Student: Which surface does the nanobody cover on this target, the UPF0235 protein AUJ12_03860 from unclassified Alphaproteobacteria?

Target: MVAHDTPERQIIHIRLSPSASKNAIGEWVKNEQDQTVLKISVTTVPENGKANIALIKLLSKEWNIPKSSIVIEKGKTDRNKILSVPQNTVHIPE

Starting nanobody: EVQLVESGGGVVQPGGSLRLSCVASRISYDLEFVAWYRQTPGNQRDWLATIGTADRLNYADSVKGRFTVSRDNAKNTVYLQMNSLRPEDTALYYCRDLLYNYWGQGTLVTVSS

Predicted complex (target, then binder):
Amino acid sequence: MVAHDTPERQIIHIRLSPSASKNAIGEWVKNEQDQTVLKISVTTVPENGKANIALIKLLSKEWNIPKSSIVIEKGKTDRNKILSVPQNTVHIPE
Amino acid sequence: EVQLVESGGGVVQPGGSLRLSCVASRISYDLEFVAWYRQTPGNQRDWLATIGTADRLNYADSVKGRFTVSRDNAKNTVYLQMNSLRPEDTALYYCRDLLYNYWGQGTLVTVSS
Repeated sequence: MVAHDTPERQIIHIRLSPSASKNAIGEWVKNEQDQTVLKISVTTVPENGKANIALIKLLSKEWNIPKSSIVIEKGKTDRNKILSVPQNTVHIPE
Repeated sequence: EVQLVESGGGVVQPGGSLRLSCVASRISYDLEFVAWYRQTPGNQRDWLATIGTADRLNYADSVKGRFTVSRDNAKNTVYLQMNSLRPEDTALYYCRDLLYNYWGQGTLVTVSS
């Protein structure tokens, strides 16, 4: 049992492509800052948080976690987003 | 690149208080999701407290009620207020940016008679 150095949340970096042909979880890639980023596409338009709602819905279904457990911590109006989710939700490749 | 800098460590007697500060090396970098850790020699860094976006707060049971984390957005500074200090709180204290995984170099707190 290891209880002392575990934050409750996992941090995920996302590159969102709205107005795409399909809703999909794509590949993990490295960005220019050497951060591991998950590419995601949604069919919804980017305006007024519609793409964010679609993103949360897609991830909730695919990762089998409640929508309310997915928080956009940064980049609510940016295609580059940082989310927090429950610990151990997904394996982030090196 | 961004570096975090802790300050406010020192020597205090049991029952005393200290306030630690965490700042970023660049004024334009906002401290939005920050955690405090501490480390004693030969041990892993222990998580103590987190202040997230919208000032969401979480504390380890070992410090709940004694330690308070806060943020002053005008000064872009995160604080750890430590009250009722005990000899077991003696450690090197670190802040960490959880969004980008930046660490500081640590500030030493010594609690002894």

Tutor: It covers several strands and a loop near the N-terminus. The binder's Glu32 forms a salt bridge with target Lys74, while its Phe33, Thr53 and Arg56 surround target Glu73. Binder Leu99 and Tyr100 meet target His13 and Ile82, and framework residues Tyr37 and Trp47 rest on target Asp5. Numbering runs sequentially along each chain, without an antibody scheme. All structures and effects on binding here are computed, not measured.

Student: With that design as the baseline, what do Phe33Asp, Arg56Asp and Leu99Gln do, one in each CDR?

Tutor: The mutant is far less likely to bind, by the model, and has no reliable pose. Phe33 lay against target Glu73 and Arg56 paired with its charge, so two aspartates there may be repelled. Glutamine also replaces a hydrophobic contact with target Ile82. Their separate effects are unknown.

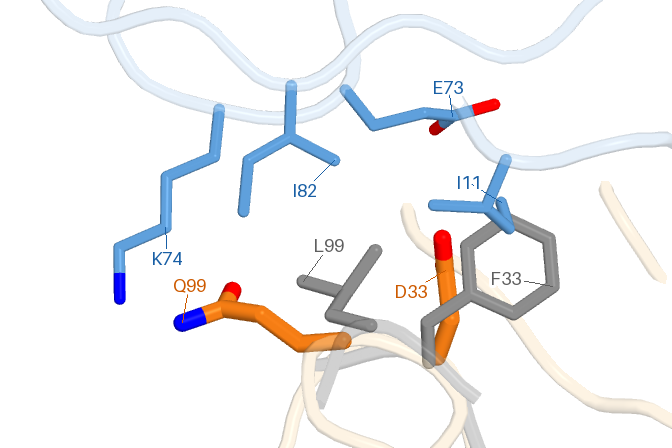
Leu99Gln and Phe33Asp, overlaid on the earlier pose near target Ile11, Glu73, Lys74 and Ile82, with old side chains gray, new ones orange and target residues blue. Here and below, any dashes link polar atoms that lie close in one sampled model; the description keeps to bonds found in a majority of the models.

Student: What about Glu32Trp in CDR1, with Leu98Phe and Leu99Thr in CDR3?

Tutor: These are expected to hurt badly, leaving the binder's placement uncertain. Tryptophan cannot keep Glu32's salt bridge to target Lys74, and threonine offers Ile82 less hydrophobic surface. Leu98 only grazed target Ile11. Any of the three could contribute.

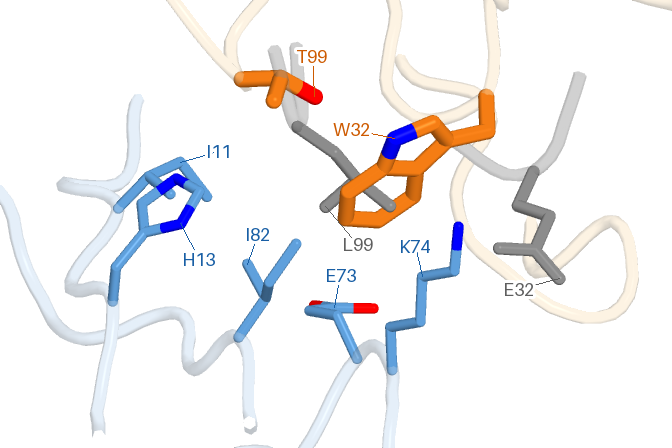
Leu99Thr and Glu32Trp beside target Ile11, His13, Glu73, Lys74 and Ile82.

Student: And Phe33Gln alone?

Tutor: Predicted binding becomes much less likely, with no dependable pose. Glutamine could in principle hydrogen-bond to target Glu73, but the broad ring that lay against that residue seems to matter more.

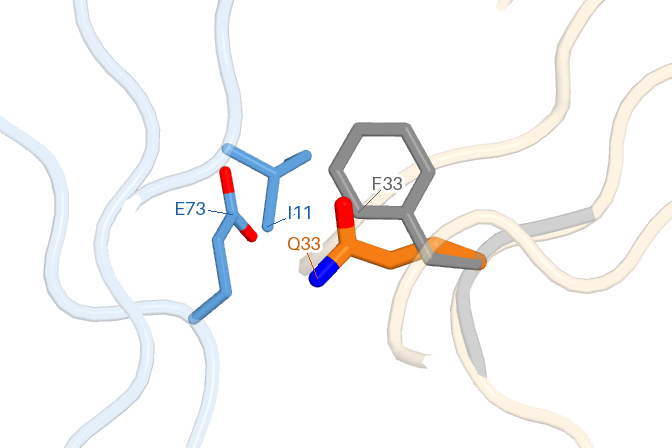
Phe33Gln, overlaid on the earlier pose near target Ile11 and Glu73.

Student: How does Arg56Tyr fare with Leu99Ala and Tyr100Lys?

Tutor: The model makes this mutant far less likely to bind and cannot place it convincingly. It gives up the charge that paired with target Glu73, most of the side chain touching Ile82, and a ring lying on His13 and Ile82. Which loss matters most is unresolved.

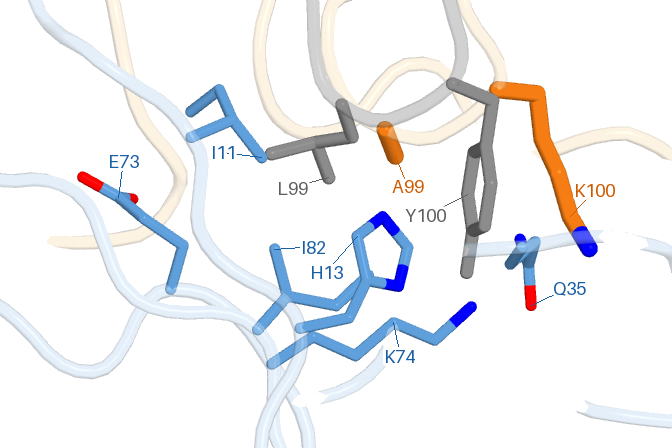
Leu99Ala and Tyr100Lys with nearby target residues, including His13, Gln35 and Ile82.

Student: What happens with Asp30Arg in CDR1, Asn58Ser in CDR2 and Leu99Phe?

Tutor: They are expected to help, and this mutant becomes the baseline. Phe99 keeps the backbone hydrogen bond to target His13 and the contact with Ile82, while also reaching Glu73 and Lys74. The ring plausibly covers the hydrocarbon portions of those charged side chains. Position 30 makes no lasting contact before or after, and position 58 loses a faint one with target Glu8. That suggests Phe99 is responsible, without isolating it.

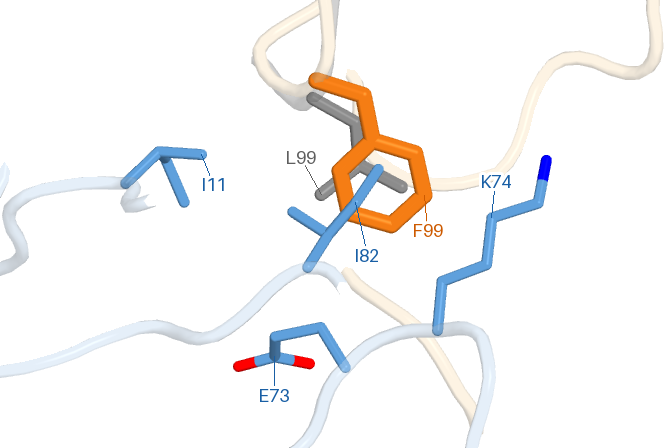
Leu99Phe among target Ile11, Glu73, Lys74 and Ile82.

Student: What does Leu98Lys do next door?

Tutor: Binding becomes more likely, by the model, so Lys98 joins the baseline. Where leucine just brushed target Ile11, lysine packs against it, forms a salt bridge with Glu8 and hydrogen-bonds to the backbone of Arg9. A long hydrocarbon stem with a charged tip suits this border between hydrophobic strand and polar loop. The pose also shifts, bringing binder Tyr37 and Trp47 onto Glu8, with a hydrogen bond from Tyr37.

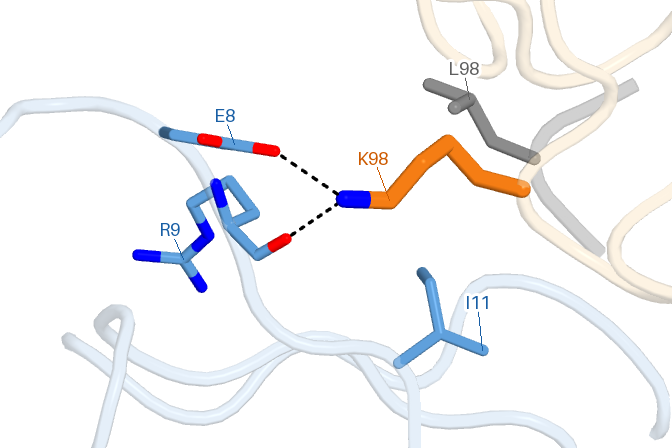
Leu98Lys beside target Glu8, Arg9 and Ile11.

Student: And Phe33Tyr, together with Gly52Ala and Ala54Glu in CDR2?

Tutor: This mutant is also more likely to bind in the predictions, and all three substitutions carry forward. Tyr33 lies on target Ile11, Glu73 and Ser84, just as Phe33 did in the preceding baseline. Ala52 lightly touches Glu73, position 54 still has no stable contact, and binder Glu32 regains packing against Lys74. These small differences do not clearly explain the gain.

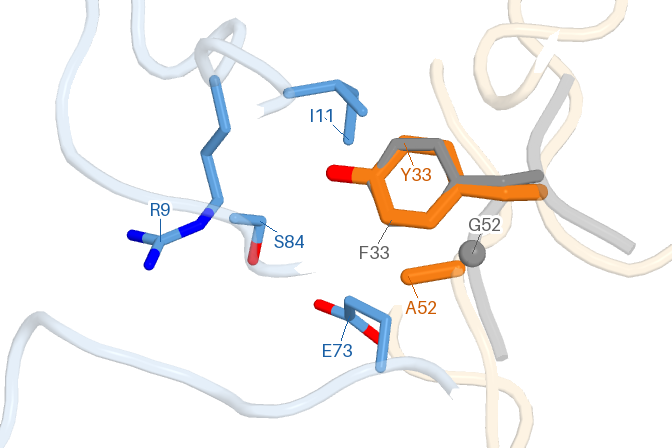
Phe33Tyr and Gly52Ala near target Arg9, Ile11, Glu73 and Ser84.

Student: What comes of Tyr100Gln in CDR3?

Tutor: Little changes in predicted binding, so the baseline stays. Tyrosine's packing on target His13 gives way to a hydrogen bond with Gln35. The exchange may be even, or neither contact may count for much.

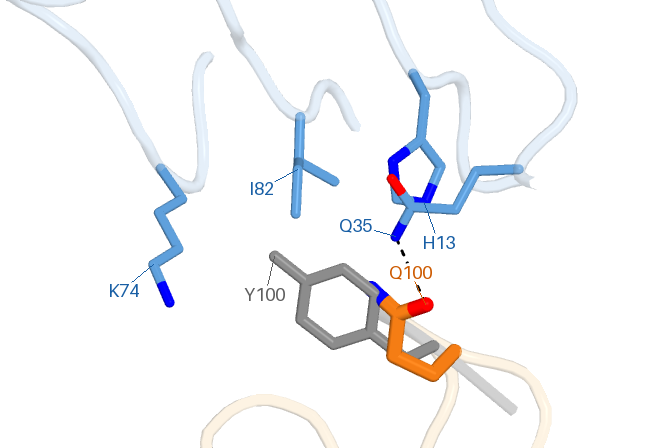
Tyr100Gln near target His13, Gln35, Lys74 and Ile82.

Student: How about Ser58Thr in CDR2?

Tutor: It is expected neither to help nor to hurt. In the baseline, Ser58 now rests on target Pro7, whereas threonine only skims Thr6. Binder Arg96 gains a salt bridge to target Glu8, without a net benefit, and serine is kept.

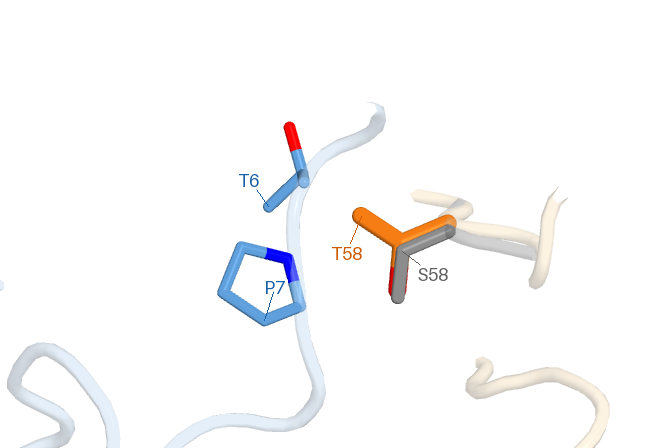
Ser58Thr beside target Thr6 and Pro7.

Student: And Ser58Arg?

Tutor: The mutant is about as likely to bind as the baseline, by the model, and is not adopted. Arginine hydrogen-bonds to the backbone of target Pro7 and lies against Arg9, and the bridge from binder Arg96 to Glu8 reappears. Repulsion between Arg58 and target Arg9 may offset these gains, or the position may simply be tolerant.

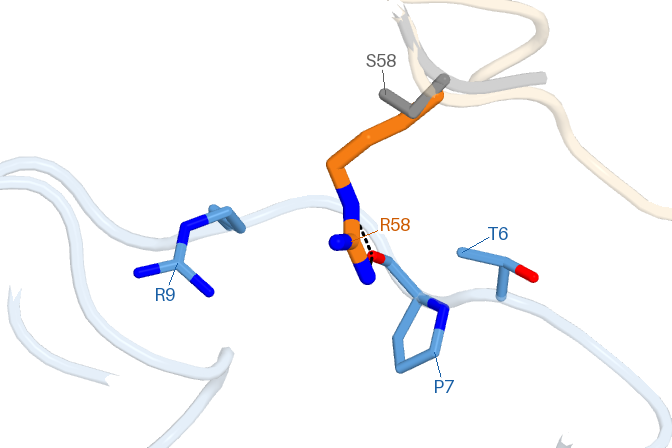
Ser58Arg beside target Thr6, Pro7 and Arg9.

Student: What do Tyr33Lys, Thr53Ile and Tyr100Gly do together?

Tutor: A large setback is predicted, with no trustworthy pose. Lysine removes the ring spanning target Ile11, Glu73 and Ser84, isoleucine lacks threonine's hydroxyl for bonding to Glu73, and glycine leaves no side chain for His13. Losing the ring fits the Phe33Gln result, though the other substitutions may share the blame.

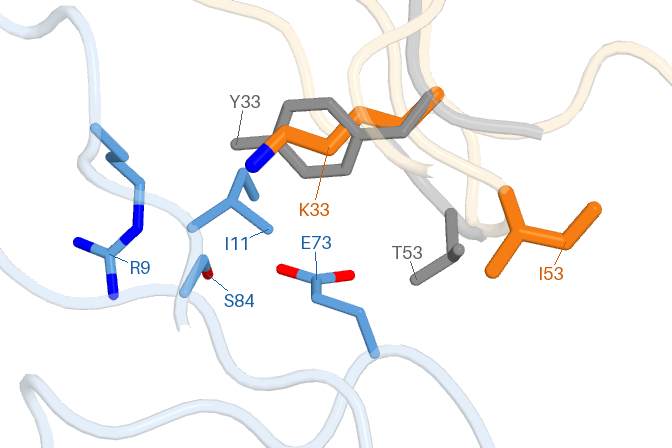
Tyr33Lys and Thr53Ile, overlaid on the earlier pose near target Arg9, Ile11, Glu73 and Ser84.

Student: What about Ser28Gly and Tyr29His in CDR1, plus Lys98Ser?

Tutor: The modelled likelihood of binding hardly moves, and the baseline stands. Positions 28 and 29 have no persistent target contact in either design. Serine loses lysine's bonds to target Glu8 and Arg9 and scarcely reaches Ile11, but binder Tyr100 gains a hydrogen bond to Lys74 and packing on Ile82. That may compensate. Lysine's salt bridge therefore seems dispensable in this combination.

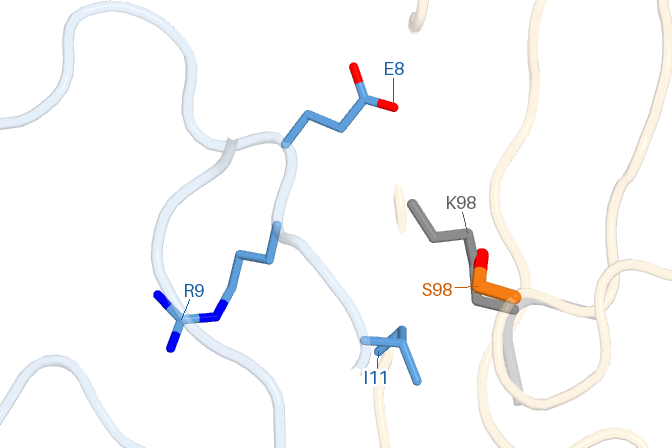
Lys98Ser near target Glu8, Arg9 and Ile11.

Student: What is the effect of Tyr59His in CDR2?

Tutor: No real change is expected, and tyrosine stays. It made only glancing contact with target Pro7, and histidine makes none consistently, so there was probably little to lose.

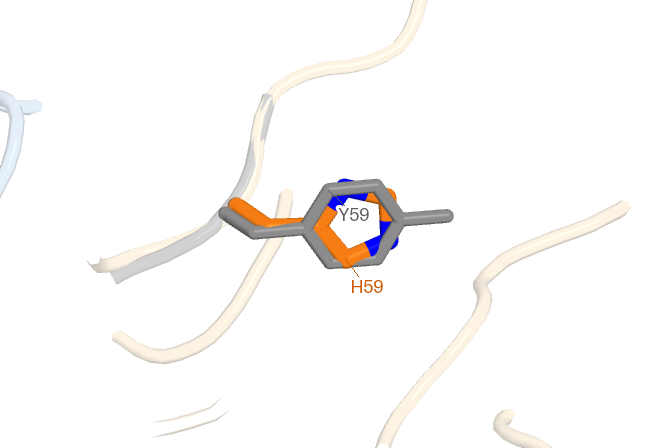
Tyr59His, with no target residue close enough to be drawn.

Student: And Ala52Arg, Arg56Asn and Ser58Trp, all in CDR2?

Tutor: By the model, binding is far less likely. Arg52 takes over the salt bridge to target Glu73, Asn56 hydrogen-bonds to His4, and Trp58 packs on Pro7 and Glu8 while bonding to the backbone of Thr6. Binder Tyr100 also picks up Gln35 and Ile82. However, the pose shifts, and binder Tyr33 loses Glu73 and Ser84 while Glu32 stops packing on Lys74. The new contacts apparently do not repay those losses.

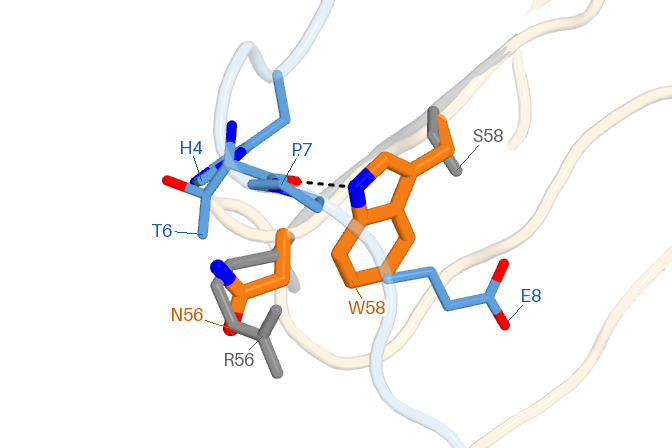
Ser58Trp and Arg56Asn near target His4, Thr6, Pro7 and Glu8, with the old binder overlaid on the new pose.

Student: How does Tyr100Ser fare?

Tutor: The prediction is essentially unchanged, so the baseline remains. Serine gives up target His13 and barely reaches Gln35, and binder Tyr33 loses Ser84. Together with the glutamine result, this suggests the baseline does not need a ring at position 100.

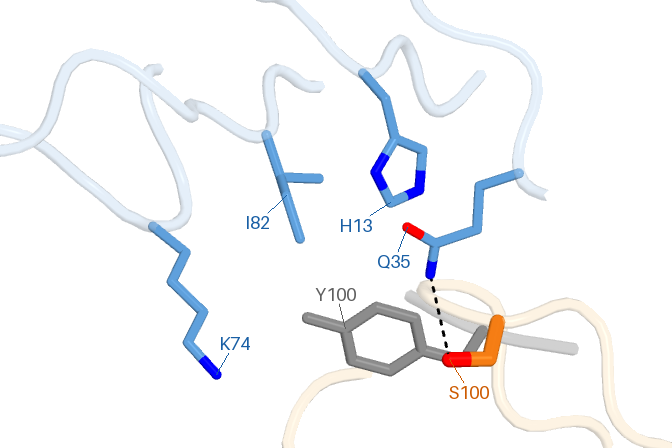
Tyr100Ser near target His13, Gln35, Lys74 and Ile82.

Student: And Lys98Tyr?

Tutor: It is expected to hurt, and lysine is retained. Tyrosine packs on target Pro7 and Ile11 but loses the bonds to Glu8 and Arg9. Binder Tyr37 and Trp47 stop packing on Glu8, Tyr33 leaves Ser84, and binder Trp47, Ala60 and Asp61 meet target Asp5. Since serine was tolerated, the missing charge is an incomplete explanation. The bulky ring may disturb how the loop sits against the framework.

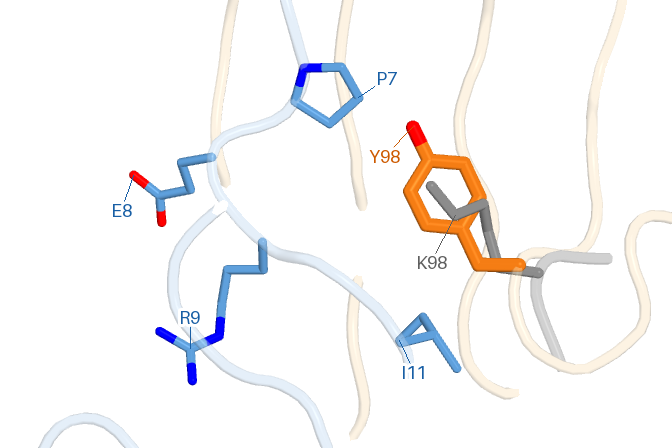
Lys98Tyr beside target Pro7, Glu8, Arg9 and Ile11.

Student: Which design comes out best overall?

Tutor: The baseline carrying Asp30Arg, Phe33Tyr, Gly52Ala, Ala54Glu, Asn58Ser, Leu98Lys and Leu99Phe. It is far more likely to bind than the starting nanobody, by the model, and its interface is predicted with confidence.

Final nanobody: EVQLVESGGGVVQPGGSLRLSCVASRISYRLEYVAWYRQTPGNQRDWLATIATEDRLSYADSVKGRFTVSRDNAKNTVYLQMNSLRPEDTALYYCRDKFYNYWGQGTLVTVSS

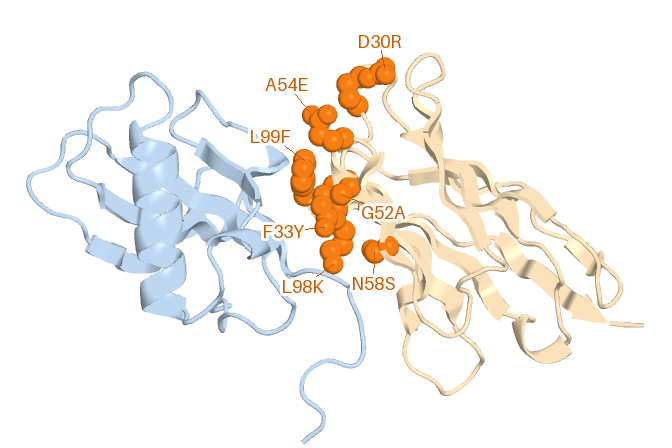
The final complex, with the target pale blue, the binder pale orange and side chains that differ from the start as orange spheres.

Student: So what does this target want from a binder?

Tutor: The predictions favor aromatic rings over the strands: tyrosine or phenylalanine at binder position 33, and phenylalanine at 99, covering target Ile11, Glu73, Lys74 and Ile82 between them. Around these, the favored designs keep Glu32 for target Lys74, and Thr53's hydroxyl and Arg56's positive charge for Glu73, although none of those three was changed alone. At the loop, they favor lysine at 98, with framework Tyr37 and Trp47 against target Glu8. Binder positions 58, 59 and 100 tolerate some variety.

The predictions argue against losing the ring at 33 or putting tyrosine at 98. Less certainly, because these came in combinations, they disfavor small or polar residues at 99, acidic residues facing Glu73, and CDR2 changes that add contacts while pulling CDR1 off the strands.